Designing a minibinder against a DUF4019 protein

The binder covers a largely helical surface of a DUF4019 domain-containing protein from Luteolibacter. Phenylalanines fill the middle of this surface, and polar and charged residues line its edges.

Target sequence: MKTNFLALPLAAATALVCSCQEVKMKVETAGDAAFARKTFESLARGDQAVSADIDWKTLKSFGTDVGAAYVVMASEEDQRRFREGFITQFSSAFQTAGGKVEAFGGWKVIEHDATHTVVTAVSPDKILRITVNERDGKERVSGFGVTPL

Starting binder, 93 residues: MNKELRKELKKEIKKILKELKSSPEEREKAYTEFFILKLIIENSKDDEEAIKKLKEFEKNKEEYVKEYEDFDPIDLAAVFYAWSAALHFLPED

The predicted pose of the binder on its target:
């Protein structure tokens, strides 16, 4: 069973699948997957600049409503301290858990509409889901989640 | 981190998240409990010591939480939300 049955149908399928509409869809969503990946990797590194790419007011993180807690903090200074602390502590906890950003691959968009995009990546034992929203012409991450495979 | 410690942490995390309520008092208790988990992980010399401390913590939660009740709630919240999120990346058993 070493015949390459896939050579002929794969060549034909490749030619047929690369329609203008499919190429346009892939281009339109490729940036969202790259944005979600970069945001997660920056967060795992503890890079404070990632704060600008997170929608803190609506953030839902691993089954908790971070945004609900964030919006009721008493001052903008408290909110800033929370943002900085979250990023630092996430990086520390991710390392403590033995997390590796390079374990996640297959970054792709699985849902996309006018205001909301869901990106997934897979590791040997987990599925990472990242929600990207668009508000005021700017994309930000508004959700993180992970489930077992 | 060894398999037994991961199981004890996942079990304790699940209990704390079930205790999370919308009231400020219950939320701050959950924050403080997670902060104590962080300290146990960070300050134990090895996994066996961490497991022993986790079991002692579960038996005496009220006393441990009271010890840290004066900590800054913003710092506790940052630890809670970040650590509860990132510990989902522990290896599956």
């Amino acid at each position: 069973m070493k015949t390459n049955f896939l050579a002929l149908p794969l060549a034909a399928a490749t030619a047929l699948v690369c329609s203008c509409q499919e190429v346009k869809m892939k281009v339109e969503t490729a940036g969202d997957a790259a944005f979600a990946r970069k945001t997660f990797e920056s967060l795992a590194r503890g890079d404070q600049a990632v704060s600008a790419d997170i929608d803190w007011k609506t953030l839902k993180s691993f089954g908790t409503d971070v945004g609900a807690a964030y919006v009721v903090m008493a001052s903008e200074e408290d909110q800033r301290r929370f943002r900085e602390g979250f990023i630092t502590q996430f990086s520390s906890a991710f390392q403590t858990a033995g997390g590796k950003v390079e374990a996640f691959g297959g970054w792709k968009v699985i849902e996309h509409d006018a205001t909301h995009t869901v990106v997934t990546a897979v590791s040997p034992d987990k599925i990472l889901r990242i929600t990207v929203n668009e508000r005021d012409g700017k994309e930000r991450v508004s959700g993180f989640g992970v489930t077992p495979l | 981190m060894n398999k037994e410690l991961r199981k004890e942490l996942k079990k304790e995390i699940k209990k704390i998240l079930k205790e999370l309520k919308s009231s400020p008092e219950e939320r701050e208790k959950a924050y403080t409990e997670f902060f104590i988990l962080k300290l146990i992980i960070e300050n134990s010399k090895d996994d066996e010591e961490a497991i022993k401390k986790l079991k002692e913590f579960e038996k005496n939660k009220e006393e441990y939480v009271k010890e840290y009740e004066d900590f800054d709630p913003i710092d506790l919240a940052a630890v809670f939300y970040a650590w509860s999120a990132a510990l989902h990346f522990l290896p599956e058993d």

The binder meets the target mainly through its fourth helix and the adjoining loops. All structures and binding changes here are computational predictions, unconfirmed by measurement. Each round mutates the running best, and only improvements carry forward.

In round 1, E to Q at position 92 is predicted to be neutral for binding. Glutamine loses the salt bridge to target K126 but retains the backbone hydrogen bond to target D125, suggesting that the charge is dispensable.

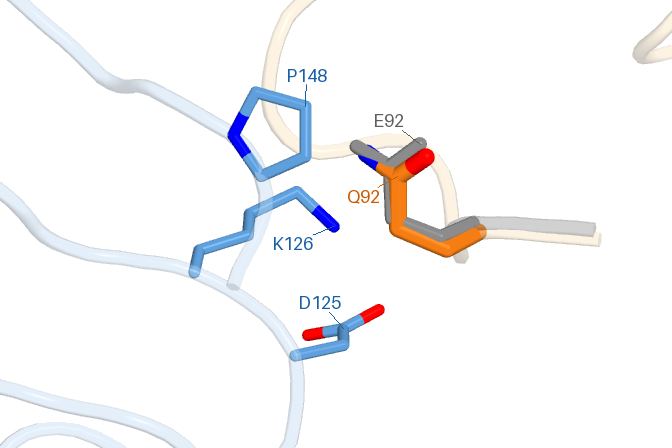
E to Q at position 92 near target D125, K126 and P148, with the old side chain gray, the new orange and target residues blue. Here and below, any dashes link polar atoms that lie close in one sampled model; the description keeps to bonds found in a majority of the models.

Round 2 combines E to K at position 28, Y to Q at 81, A to F at 85 and L to M at 90. The predicted consequence is preserved binding. Binder Q81 gives up target A69 but hydrogen-bonds to T64, while binder F85 trades target F62 for F144, G145 and V146. Gains and losses may balance.

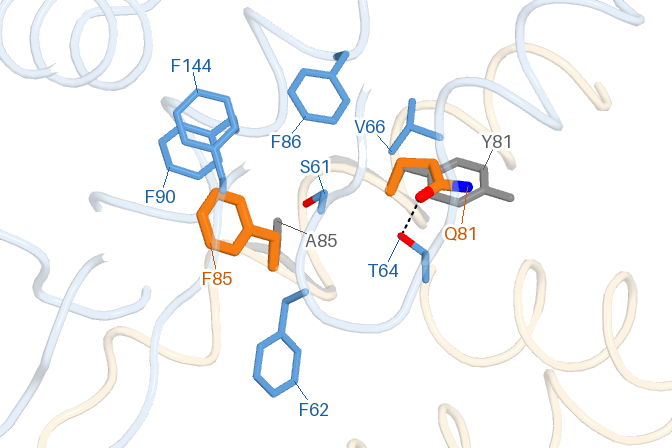
Y to Q at position 81 and A to F at 85, near target F62, T64 and F144.

Carrying M to R at position 1, L to M at 17, V to A at 79 and L to M at 87, the round 3 binder is probably far weaker than the running best. The shortened residue 79 hardly reaches target Q89, and binder W83 loses its hydrogen bond and packing there. Disruption around this glutamine may matter, though no mutation is isolated.

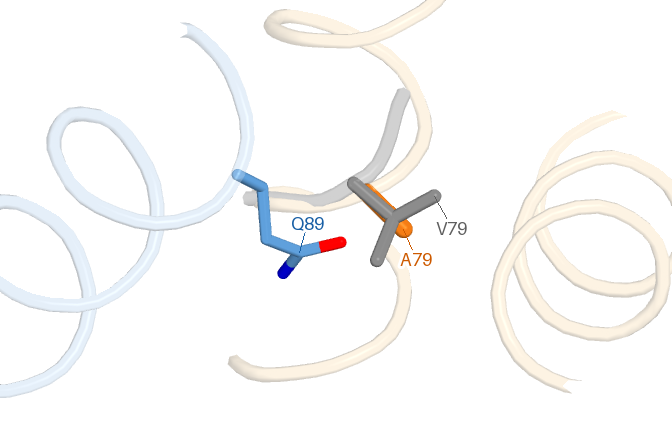
V to A at position 79 beside target Q89.

Introducing I to H at position 74 in round 4 is expected to lower binding. Isoleucine rests against target M73, D78, R81 and F82, whereas histidine keeps only the first two. A polar ring seems to fit this patch less well than a branched hydrocarbon.

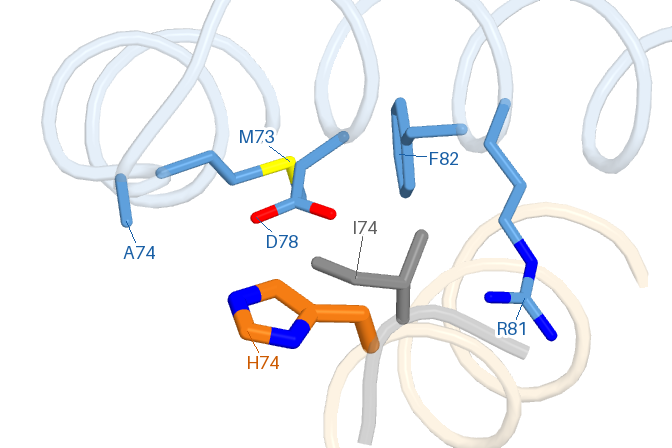
I to H at position 74 near target M73, D78, R81 and F82.

In round 5, D to Y at position 72 is likely a wash. The salt bridge to target R81 gives way to packing against that arginine and a hydrogen bond to target D78, apparently an even exchange.

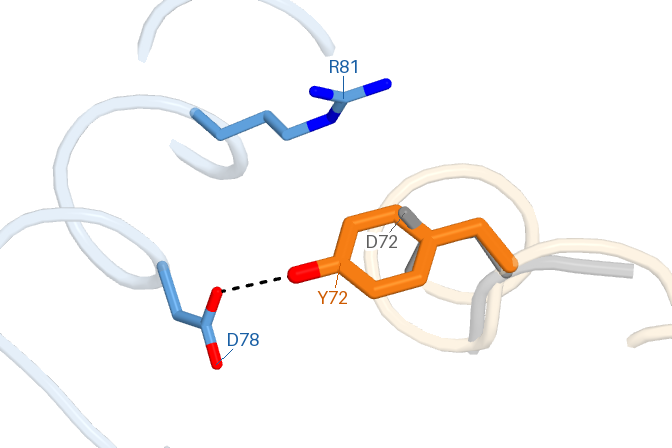
D to Y at position 72 near target D78 and R81.

Applied together in round 6, A to K at position 78, W to Y at 83, A to S at 86 and L to Q at 90 are predicted to be highly detrimental. Binder residue 83 loses target Q89 and T96, and binder residue 86 loses target F90 and F94. The smaller ring and a hydroxyl facing nonpolar side chains could both contribute.

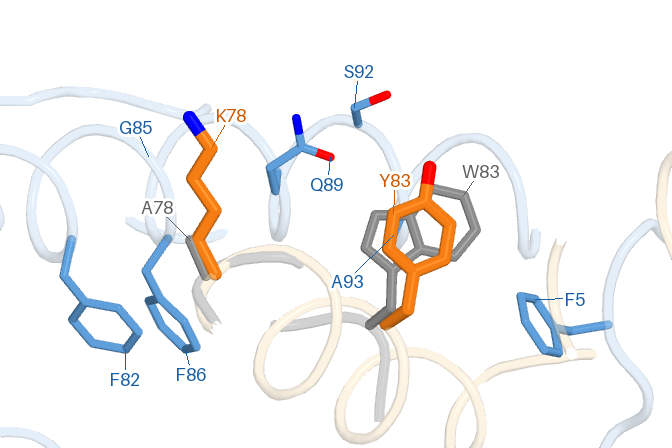
A to K at position 78 and W to Y at 83, near target F82, Q89 and A93.

In round 7, the computed consequence of F to K at position 89 is weakened binding. Phenylalanine nestles among target F40, F62, F94 and F104, while lysine finds no lasting contact. This aromatic pocket probably offers little to compensate for burying a charge.

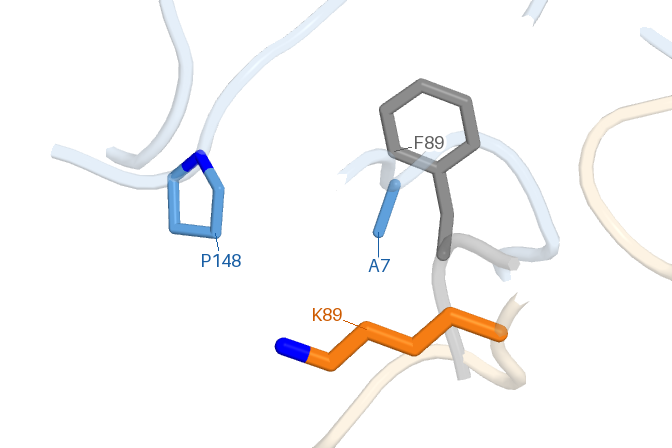
F to K at position 89 with target A7 and P148, the old binder overlaid on the new pose.

With I to F at position 41, D to E at 75, A to Q at 77 and W to Y at 83, the round 8 binder is probably weaker than the running best. Binder F41 settles against target T96, but residue 83 of the binder loses that contact and its hydrogen bond to target Q89. The salt bridge from binder position 75 to target R81 also disappears, so the cause remains uncertain.

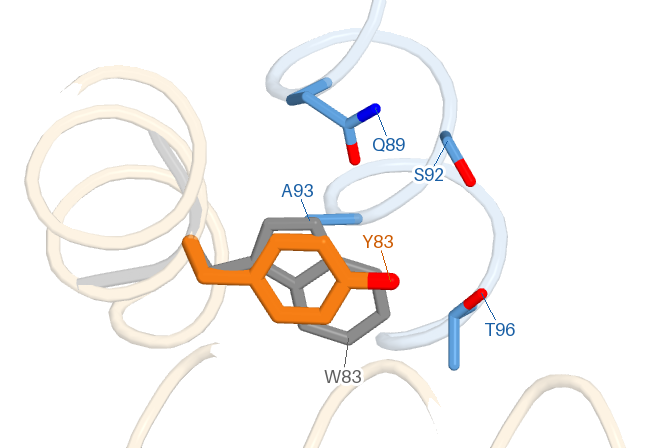
W to Y at position 83 near target Q89, A93 and T96.

Round 9 introduces D to F at position 72, A to G at 86, F to E at 89 and E to P at 92, which together are expected to lower binding sharply. The variant cannot be placed reliably on the target. A charge at the aromatic pocket is a plausible cause, given round 7.

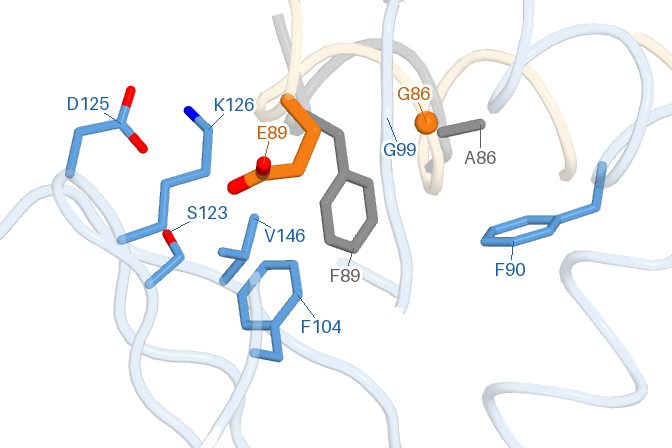
F to E at position 89 and A to G at 86, overlaid on the earlier pose near target F90 and F104.

In round 10, H to Q at position 88 is likely an improvement. Glutamine keeps the packing against target F62 and the backbone hydrogen bond to target K126, loses contact with target V146, and adds a hydrogen bond to the F62 backbone. Its flexible amide may reach a partner that the rigid ring cannot. This design becomes the running best.

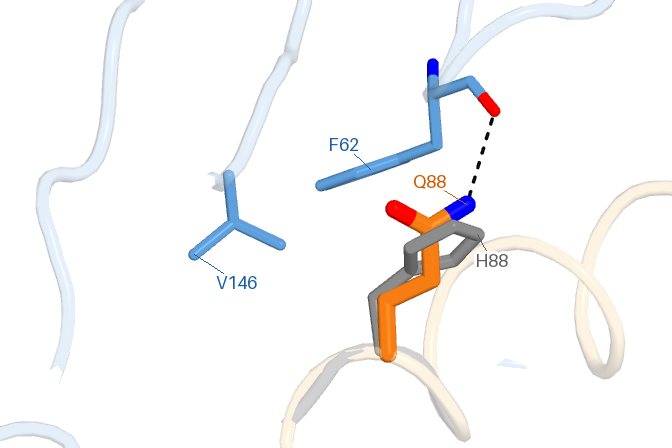
H to Q at position 88 near target F62 and V146.

Applied in round 11, L to R at position 17, A to Q at 82, F to L at 89 and P to A at 91 are predicted to harm binding severely. No dependable arrangement of the complex emerges to explain why. Glutamine might crowd target F86, Q89 and F90, or leucine might underfill the aromatic pocket.

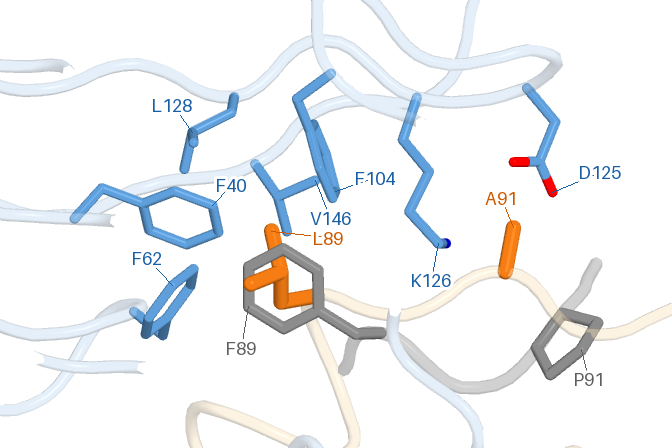
F to L at position 89 and P to A at 91, with target F40, F62, F104 and D125.

The modelled consequence of Y to M at position 81, in round 12, is preserved binding. Methionine loses target A69 but still covers T64, V66, F82 and F86, so an aromatic ring appears unnecessary here. The running best keeps tyrosine.

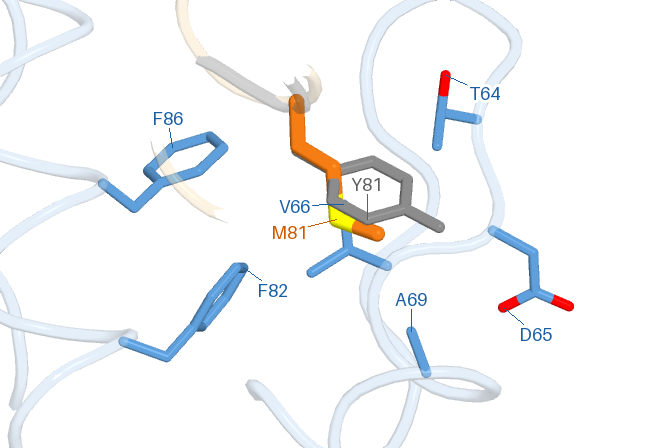
Y to M at position 81 near target T64, V66, F82 and F86.

Carrying D to K at position 75, the round 13 binder is probably no different from the running best. The salt bridge to target R81 vanishes without replacement. It seems to contribute little, which points toward the other mutations as the source of the loss in round 8.

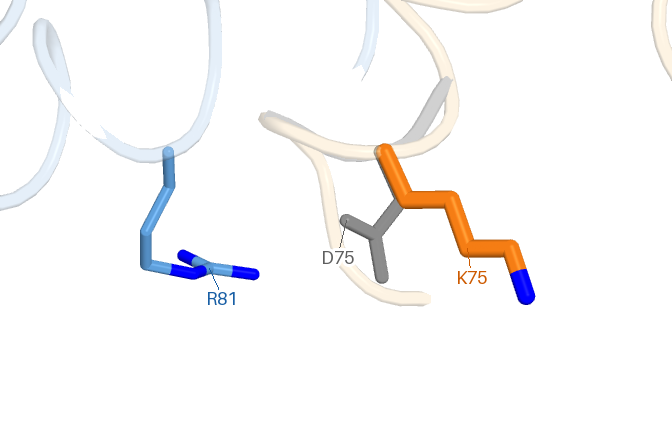
D to K at position 75 with target R81.

In round 14, introducing I to L at position 41, Y to M at 81, A to G at 82 and A to G at 85 is expected to raise binding. Binder L41 now leans on target T96, while the glycines only graze the surface. New hydrogen bonds join binder E42 to target S92 and binder W83 to the backbone of target Q89. Removing two methyl groups may let the helix settle differently, but no single mutation can be credited, and M81 alone is neutral. All four carry forward alongside Q88.

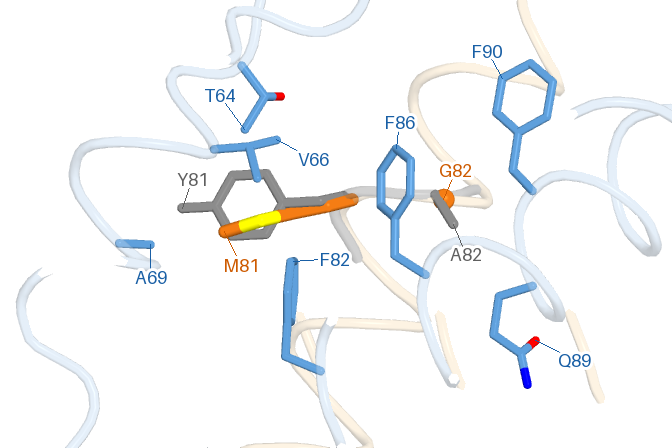
Y to M at position 81 and A to G at 82, near target F82, F86, Q89 and F90.

In round 15, the combination of S to H at position 84, A to K at 86, L to V at 87 and E to V at 92 is likely a major setback. Binder H84 gains a hydrogen bond to target T64, but binder K86 loses target F90 and F94, and the recent contacts of binder L41 and E42 disappear. As in round 6, a polar residue at 86 is one suspect among several.

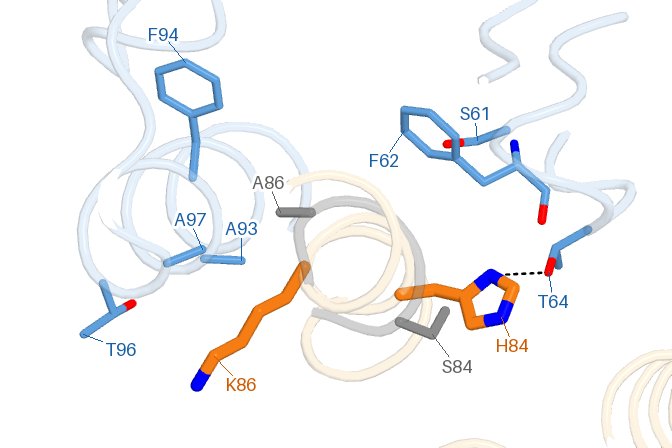
A to K at position 86 and S to H at 84, near target F62, T64, A93 and F94.

Applied to the running best in round 16, F to Y at position 89 is predicted to be strongly detrimental. The ring stays among the target's phenylalanines but loses V146, and binder Q88 loses its hydrogen bond to target F62. The pocket seems to accommodate even one added hydroxyl poorly.

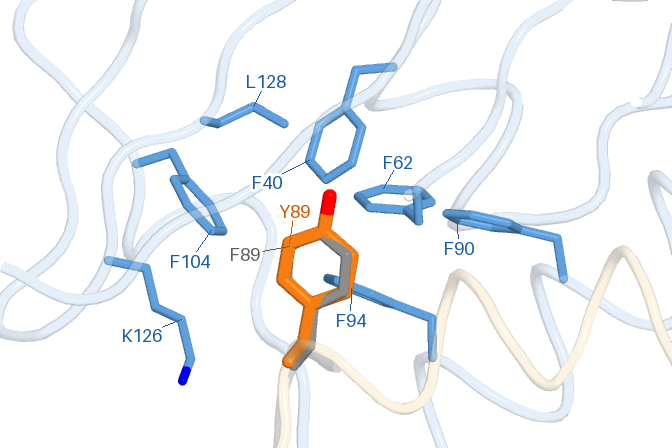
F to Y at position 89 among target F40, F62, F94 and F104.

In round 17, the predicted consequence of M to L at position 81 is weakened binding. Both side chains touch target T64, V66, F82 and F86, so the contacts do not explain the difference. Leucine's branched shape may fit less comfortably.

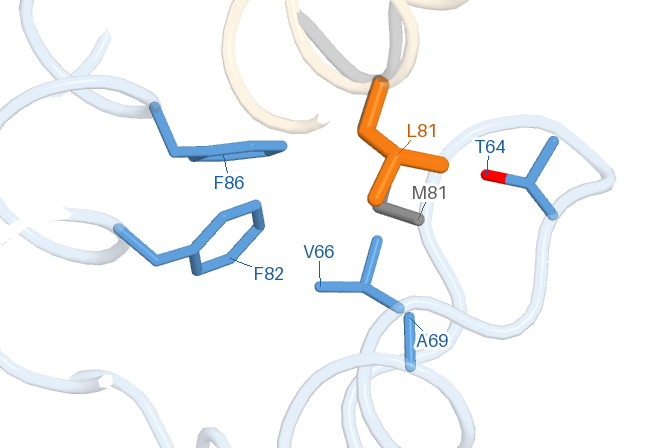
M to L at position 81 near target T64, V66, F82 and F86.

Carrying M to S at position 1, E to N at 42, I to Y at 74 and W to F at 83, the round 18 binder is probably far weaker than the running best. Its placement is too uncertain to assign contacts. All four original residues touch the target, and phenylalanine lacks tryptophan's hydrogen bond donor, but the individual effects cannot be separated.

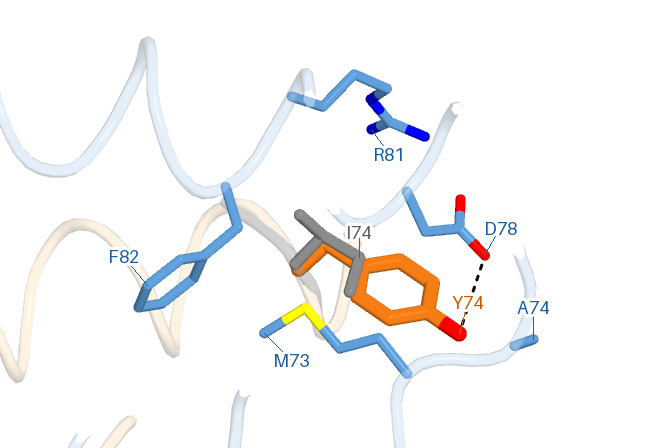
I to Y at position 74 with target M73, D78, R81 and F82.

The best design overall comes from round 14 and differs from the start by L41, M81, G82, G85 and Q88. It is predicted to bind better, with a confidently modelled interface.

Final binder: MNKELRKELKKEIKKILKELKSSPEEREKAYTEFFILKLILENSKDDEEAIKKLKEFEKNKEEYVKEYEDFDPIDLAAVFMGWSGALQFLPED

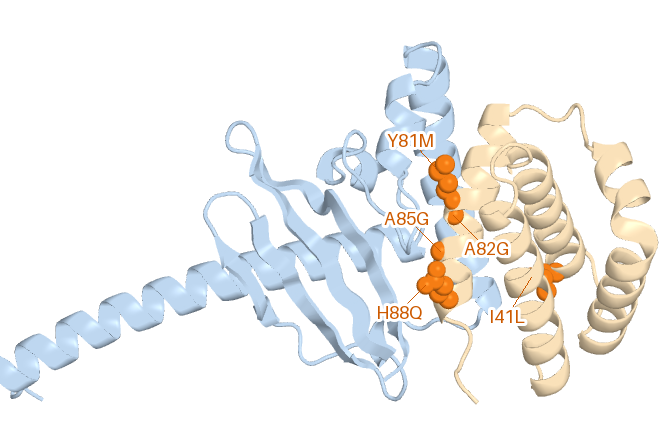
The final complex, with the target pale blue, the binder pale orange and side chains changed from the start as orange spheres.

The predictions favor a binder helix with phenylalanine at 89 in the target's aromatic pocket, isoleucine at 74 against target M73 and F82, and glutamine at 88 reaching the backbone of target F62. Binder position 81 accepts methionine or tyrosine. Less directly, the combined mutations support tryptophan at 83 and valine at 79 beside target Q89, alanine at 86, and glycines at 82 and 85 together with leucine at 41.

The salt bridges from binder positions 72, 75 and 92 each appear replaceable. The predictions argue against a charge or hydroxyl at 89, histidine at 74, leucine at 81 and, more tentatively, smaller rings at 83 or polar side chains at 86.